# A nanobody against a thymidylate kinase-like protein

The target is a thymidylate kinase-like domain-containing protein from the Patescibacteria group.

Target sequence: MVKLSNKVIVLEGLPASGKTILADYLRDNYGFLKINESLGKLGFNNTTNQKIIFQETLKKYDRAKKCKEFAIIDRGYPSMLAWDYCAEELGYAKDLNEKTIWVRQALNQNKLFEPYLYIYLLIKPQQSLKRRPRKETKIDVWSGKIGMQYCFSYYEDFFQNFSDKNFLSVKSDIPVKKIAKIIMNKIGIDFN

Starting nanobody: QVQLQESGGGLVQPGGSLRLSCAASGDTFSINNVGWYRQAPGHQRELVAVKIGFILAVYTESVKGRFTISRDNARKMVYLQMNSLKPEDTAVYYCNAGKKTGFFLIISGDDYWGQGTQVTVSS

Modelled complex:
């Protein structure tokens, strides 16, 4: 097994947790490379071919891997699996097992990798929906209360698999400047 | 160190059921994922099922819908319920636990393995 030590940060969390604001702040104030979405505005919905989403995720990781400076991925493969889990629990899909196998194979082939650090921006489902109200639809499993609860449960379960050296959980109501300071302090310790 | 001990294997007729158990002992705080692999004579060891945390489970296609992995952290136990058994399921079944820093589904030299339990499905 190859363990990669890299300068990649992946932001994860429910919708409206402040991931994009934090990514922009780190880019603008600390020179991080922000890996832009290449799939369009929704990226993760049930009208998009899931193989295409996986291939775009691979491209994001490849771009981040080649960056000499710190790179930020706004939603990595954990978001893809979170969506797939929610869709299956809501009865809209049955392919979570297959998608998880795709991720496993890509990790074994170093086409996906664990970042230097996950930043989990913690927000409760009700607060996420309150911050970004929208009509509940079948095509966006994160648009309703039940789907959002499945997504929350997925993230809580996923991140218990990582040590404190590999992920940082921060409440989404903390000002972005303060979150960035916490991140930069950790980088200073780990890379000095 | 973590020690893993399987039990519950045996001889069963096609269509029958077995439940495998895996008891974990030692420094179980350091483990992450738990799972089951199997190896038939002349074949490579293959994934059967992996439980990641308490929510996500992954199964090889040939057992999906027939096998169920479960985990009881309070008792330090991992289980594999095998229903509708077929002769093709005949193999030695191994319990596996990954170390906390390894991501799920990746086999490494640092994983913990049991000694295996034989499952034989006679035609």
């Amino acid at each position: 097994m190859v363990k990669l030590s890299n300068k990649v940060i992946v932001l994860e969390g429910l919708p409206a947790s402040g991931k994009t604001i934090l990514a922009d702040y780190l880019r603008d104030n600390y020179g991080f490379l922000k890996i832009n979405e290449s799939l369009g505005k929704l990226g993760f919905n049930n009208t998009t071919n899931q193989k295409i989403i996986f291939q775009e995720t691979l491209k994001k990781y490849d771009r981040a891997k080649k960056c000499k400076e710190f790179a930020i991925i706004d939603r990595g493969y954990p978001s893809m699996l979170a969506w797939d889990y929610c869709a299956e629990e809501l009865g809209y899909a049955k392919d979570l097992n297959e998608k998880t196998i795709w991720v496993r194979q890509a990790l074994n082939q170093n086409k996906l990798f664990e970042p230097y650090l996950y930043i989990y921006l913690l927000i409760k489902p009700q607060q996420s929906l309150k911050r970004r109200p929208r009509k509940e639809t079948k095509i966006d499993v994160w648009s309703g209360k039940i789907g959002m609860q499945y997504c929350f449960s997925y993230y809580e379960d996923f991140f218990q698999n990582f040590s404190d050296k590999n992920f940082l959980s921060v409440k989404s109501d903390i000002p972005v400047k303060k979150i960035a300071k916490i991140i930069m302090n950790k980088i200073g310790i780990d890379f000095n | 160190q973590v020690q893993l001990q399987e039990s519950g294997g045996g001889l069963v007729q096609p269509g029958g059921s077995l439940r495998l158990s895996c008891a974990a002992s030692g420094d179980t705080f350091s483990i992450n994922n738990v799972g089951w692999y199997r190896q038939a004579p002349g074949h490579q060891r293959e994934l059967v099922a992996v439980k990641i945390g308490f929510i996500l489970a992954v199964y090889t296609e040939s057992v999906k819908g027939r096998f169920t992995i479960s985990r009881d952290n309070a008792r330090k136990m991992v289980y594999l319920q095998m229903n509708s058994l077929k002769p093709e399921d005949t193999a030695v079944y191994y319990c596996n636990a990954g170390k906390k820093t390894g991501f799920f589904l990746i086999i490494s030299g640092d994983d913990y393995w049991g000694q295996g339990t034989q499952v034989t499905v006679s035609s």

Every structure and binding effect here is a prediction, as none of these binders has been made or assayed. Residues are numbered sequentially along each chain, without an antibody numbering scheme.

The starting design sits on a largely helical surface. In CDR2, the backbones of F54 and I55 hydrogen-bond to target D157, while L56 and V58 rest against the target's L96, T100 and I101. CDR3 residues 103 to 106 lie against target residues including Y77, T100, L107 and F162. Framework Y37 and K64 hydrogen-bond to target R104 and the backbone of target K94, respectively.

Each variant is compared with its parent, the best design up to that point.

## 1. What does Y59Q do?

It is predicted to be neutral, so the parent stays. This CDR2 position hydrogen-bonds to target N97 through its backbone, and glutamine keeps that bond. The tyrosine ring therefore seems to contribute little.

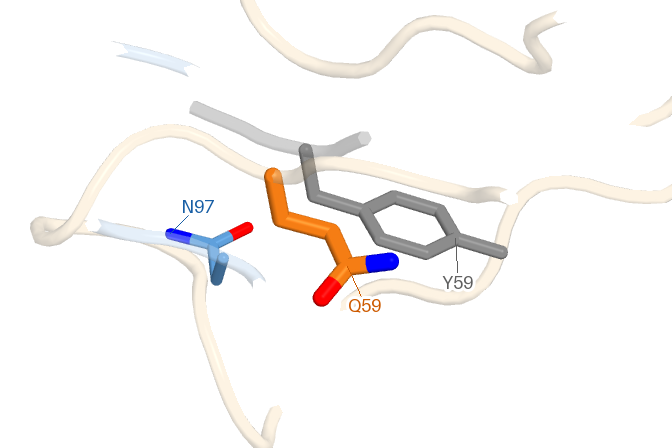
Y59Q beside target N97, with the old side chain gray, the new one orange and target residues blue. In every panel, a dashed line is a polar contact in that particular model; the text goes by what most predictions agree on, which may be fewer bonds.

## 2. How does N33Y+G53R+L56I+Y59L fare?

Computed binding goes down sharply, and the set is dropped. In the parent, N33 in CDR1 grazes target N161, G53 in CDR2 grazes D157, Q160 and N161, L56 packs against L96, and Y59 bonds to N97. The variant has no reliable pose, and no single mutation can be blamed.

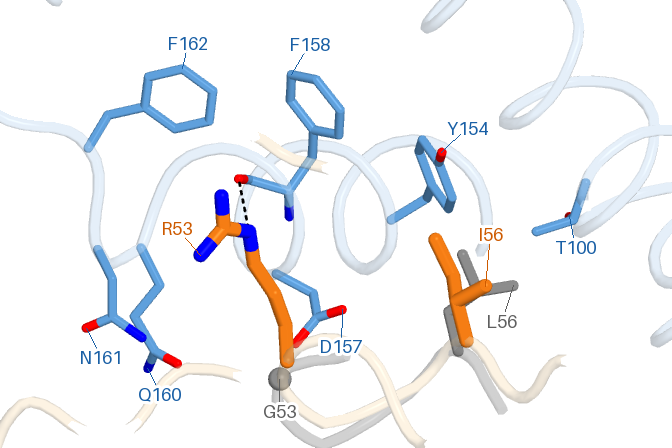
G53R and L56I among target T100, Y154, D157, Q160 and N161.

## 3. What happens with G53L?

The variant is predicted to bind more weakly and is set aside. Glycine lies just against target D157, Q160 and N161, whereas leucine gives no dependable pose. A bulky, greasy side chain may fit poorly beside these polar groups.

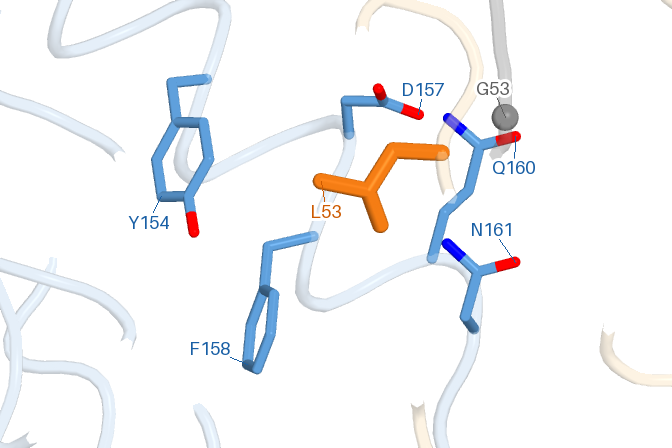
G53L near target D157, Q160 and N161.

## 4. What is the effect of V58F?

It is predicted to destabilize the complex, so valine remains. This CDR2 valine sits against T100 and I101 on a target helix. With phenylalanine the model finds no convincing placement, perhaps because the ring needs more room than that surface offers.

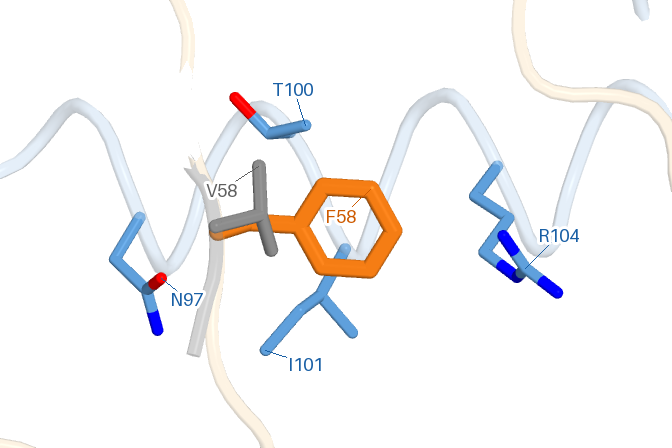
V58F facing target N97, T100, I101 and R104.

## 5. Where does I55Y lead?

To a steep fall in computed binding, and it is discarded. Isoleucine nestles against target Y85, S153 and D157 while its backbone bonds to D157. The tyrosine variant has no trustworthy pose. Its long, rigid side chain plausibly crowds this spot and displaces CDR2.

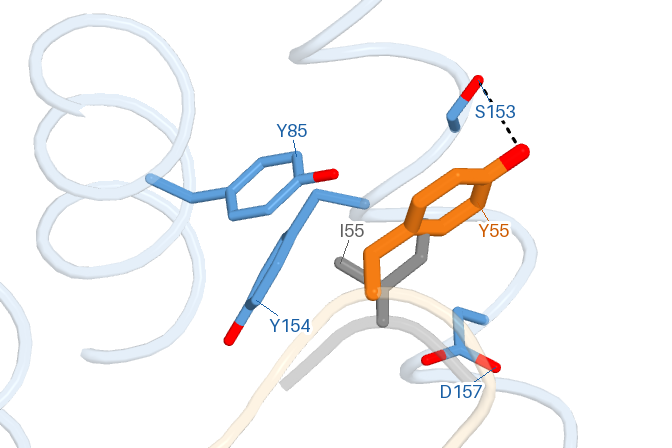
I55Y with target Y85, S153, Y154 and D157.

## 6. What about G53K+L56N+Y59Q+F103W?

This combination is predicted to be strongly deleterious and is not kept. Alongside the CDR2 changes, it enlarges F103 in CDR3, which packs against target Y77, F158 and F162. No clear pose emerges. Y59Q is neutral alone, so suspicion falls on the other mutations, though they cannot be separated.

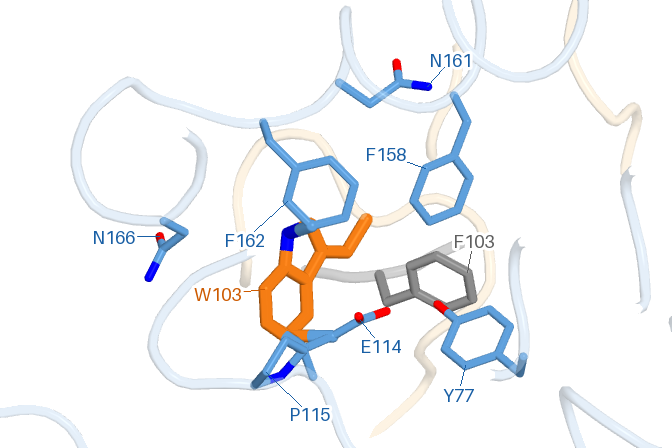
F103W near target Y77, F158, N161 and F162.

## 7. How does the complex respond to F104N?

Computed binding is about unchanged, and the parent stands. Phenylalanine in CDR3 leans on target T100, while the smaller, polar asparagine finds no lasting partner. Elsewhere in the loop, K100 now meets target N161 and I106 meets N108, which may offset the loss.

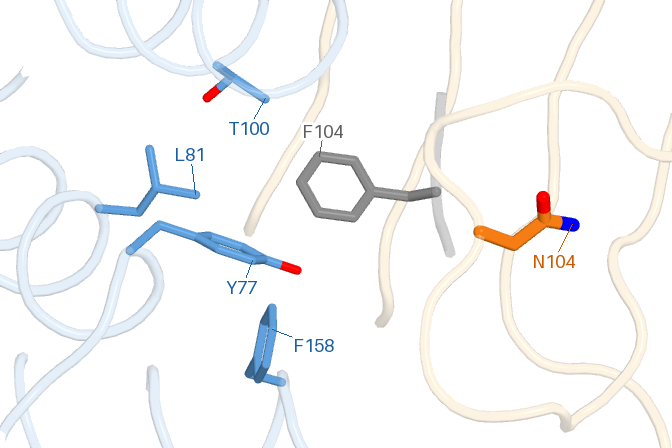
F104N with target Y77, L81, T100 and F158.

## 8. What comes of I55L?

The variant is predicted to bind more tightly and becomes the parent. Leucine keeps the packing against target Y85, S153 and D157 and the backbone bond to D157. In CDR1, N32 gains a hydrogen bond to target N161. Leucine has the same size as isoleucine but branches farther from the backbone, which may let the loop seat better.

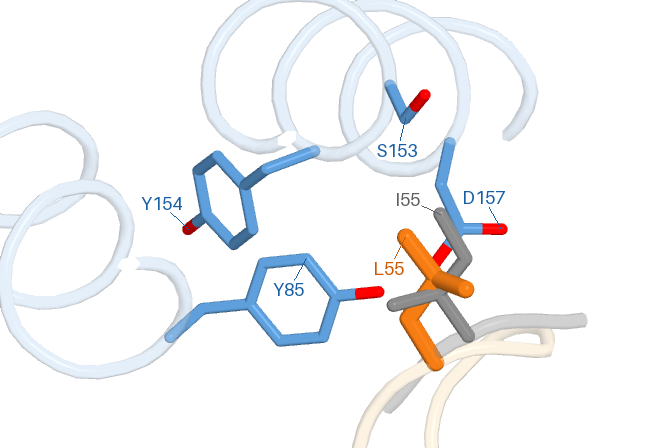
I55L against target Y85, S153, Y154 and D157.

## 9. What does V58N change?

Computed binding goes down, so the mutation is left behind. Asparagine still touches target T100 but loses the nonpolar I101. Framework Y37 loses its bond to target R104, and K64 its packing on N97. Target F158 switches from the binder's F103 to F104, and L56 reaches target Y154. Taken with V58F, this suggests a need for a compact hydrophobic side chain.

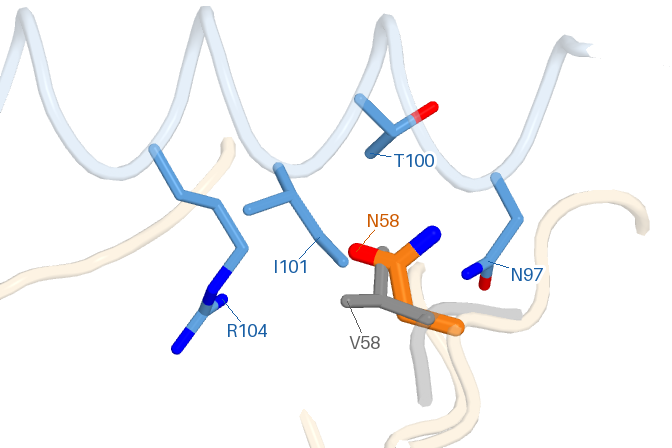
V58N beside target N97, T100, I101 and R104.

## 10. How does I52V+F54L+L56N+G102L turn out?

It is predicted to destabilize the complex severely and goes no further. In the parent, F54 packs against target Q160 and L56 against Y85 and L96, while I52 in CDR2 and G102 in CDR3 only brush the target. Making position 56 small and polar could cost useful packing, but with several mutations and no credible pose, the cause stays open.

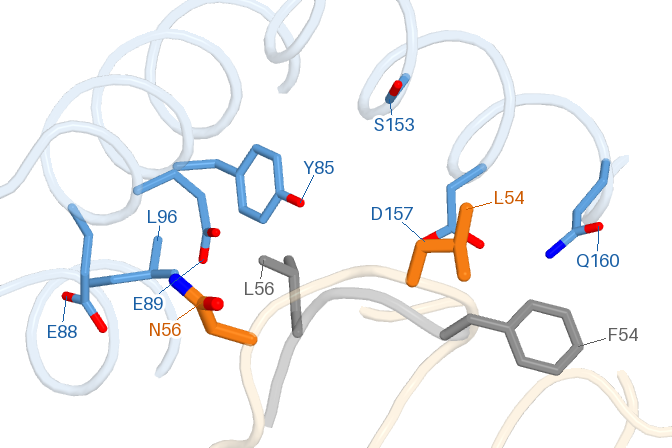
L56N and F54L laid onto the parent's pose, near target Y85, L96, D157 and Q160.

## 11. What follows from F103M?

Predicted binding stays about level, and the parent is retained. The ring packs against target F158, N161 and F162, while the flexible methionine lies against E114 instead. Those ring contacts appear to be replaceable.

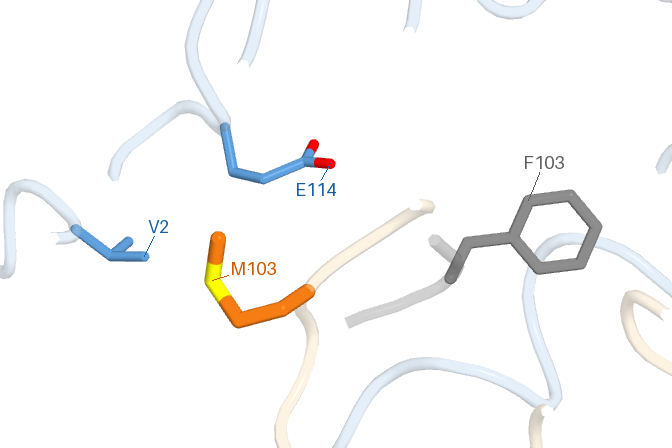
F103M near target E114 and V2, with the old binder laid onto the new pose.

## 12. And F103V?

This mutation is predicted to be deleterious and is passed over. Valine gives up the same ring contacts and only skims target E114. The neighboring F104 also comes away from the target's L81, T100 and V103, while L105 settles on the target's V103, R104 and L107. That rearrangement of CDR3 may matter more than the missing ring.

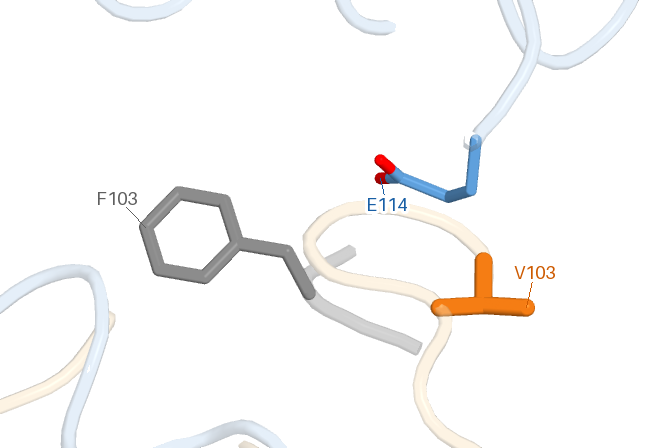
F103V near target E114, with the old binder laid onto the new pose.

## 13. What is the result of G53D?

The variant is predicted to bind far more weakly, so glycine stays. Glycine lightly touches target D157 and Q160, and the aspartate variant has no well-defined pose. A negative charge so close to D157 probably adds repulsion to crowding.

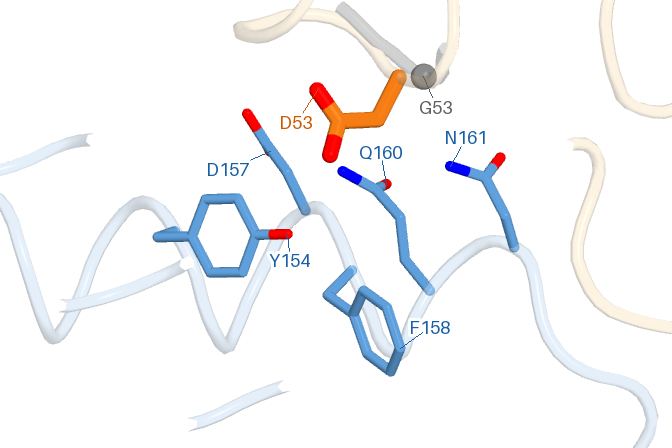
G53D near target D157, Q160 and N161.

## 14. How does L56H affect the complex?

It is predicted to stabilize it, giving a new parent. Leucine packs against target Y85 and L96. Histidine gives up Y85, keeps L96, and both packs against and hydrogen-bonds to T100 and Y154. Its polar ring seems well matched to their hydroxyl groups, which leucine's side chain cannot bond to.

Elsewhere, N32 loses its bond to target N161, and F103 leaves F158 and F162. The binder's F104, L105 and I106 pick up the target's F158, V103 and N108, respectively.

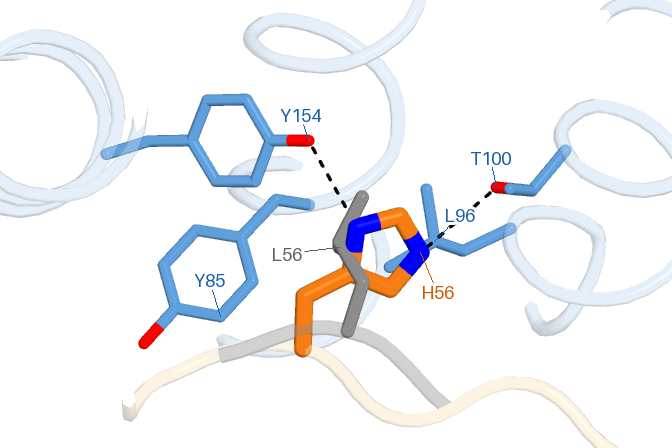
L56H among target Y85, L96, T100 and Y154.

## 15. What does G53S+F54R+K100A+F103I do?

Computed binding goes up, and the whole set is carried forward. Serine hydrogen-bonds to target D157, and is perhaps small enough to fit where larger replacements for glycine do not. R54 keeps the backbone bond to D157 but loses the packing on Q160.

In CDR3, alanine drops K100's faint contacts with target Q160, N161 and S163. I103 grazes target E114, where the parent's phenylalanine has no consistent partner. F104 gains the target's T100, V103 and L107, while L105 leaves V103. The gain cannot be assigned to any one mutation.

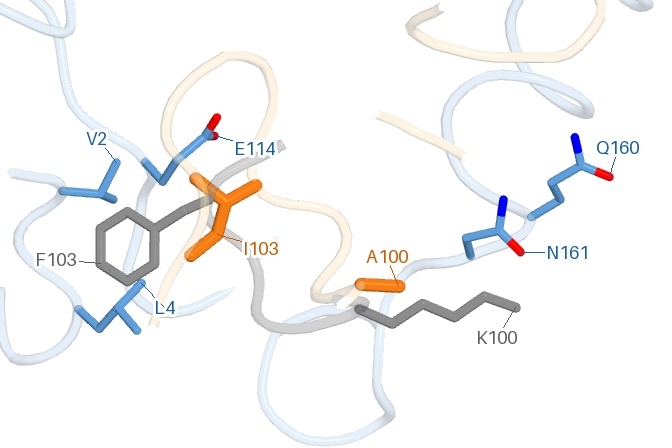
F103I and K100A with target E114, Q160 and N161.

## 16. What happens with H56I?

The variant is predicted to bind more weakly, and histidine is kept. Isoleucine packs against target Y85 and Y154 but loses L96, T100 and the hydrogen bonds. This supports the inference that the site rewards polar bonding as well as packing.

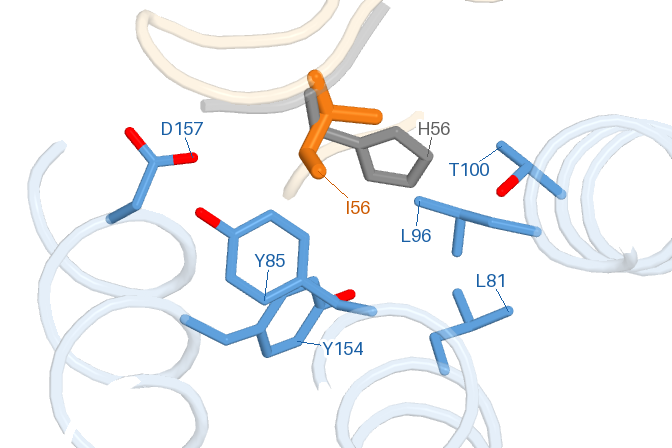
H56I among target Y85, L96, T100 and Y154.

## Which design comes out best?

Variant 15 does, carrying G53S+F54R+I55L+L56H+K100A+F103I relative to the start. Its computed binding is far stronger than the starting design's, though the modelled interface is only moderately certain.

Final nanobody: QVQLQESGGGLVQPGGSLRLSCAASGDTFSINNVGWYRQAPGHQRELVAVKISRLHAVYTESVKGRFTISRDNARKMVYLQMNSLKPEDTAVYYCNAGKATGIFLIISGDDYWGQGTQVTVSS

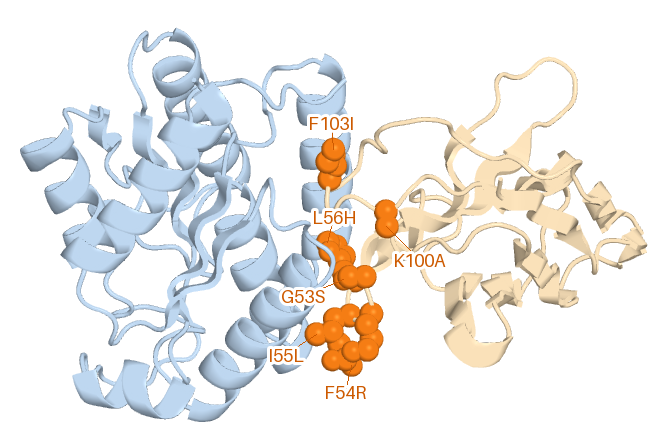
The final complex, with the target pale blue, the binder pale orange and the side chains that differ from the start as orange spheres.

## What does this target want from a binder?

The predictions favor an interface built on CDR2. Binder positions 53 to 55 hydrogen-bond to target D157, with glycine or serine fitting at 53 and backbone doing the work at 54 and 55. Leucine is preferred at 55, against target Y85 and S153. At 56 the preference is histidine, which can bond to target T100 and Y154, and at 58 a compact valine against T100 and I101. Position 59 bonds through its backbone and accepts tyrosine or glutamine.

Framework Y37 and L47 meet target R104. In CDR3, F104 covers the target's Y77, L81, T100, V103 and L107, although asparagine is tolerated there in the starting design. Position 103 does not appear to need a ring.

The predictions argue against bulk or negative charge at 53, tyrosine at 55, isoleucine in place of H56, phenylalanine or asparagine at 58, and valine at 103.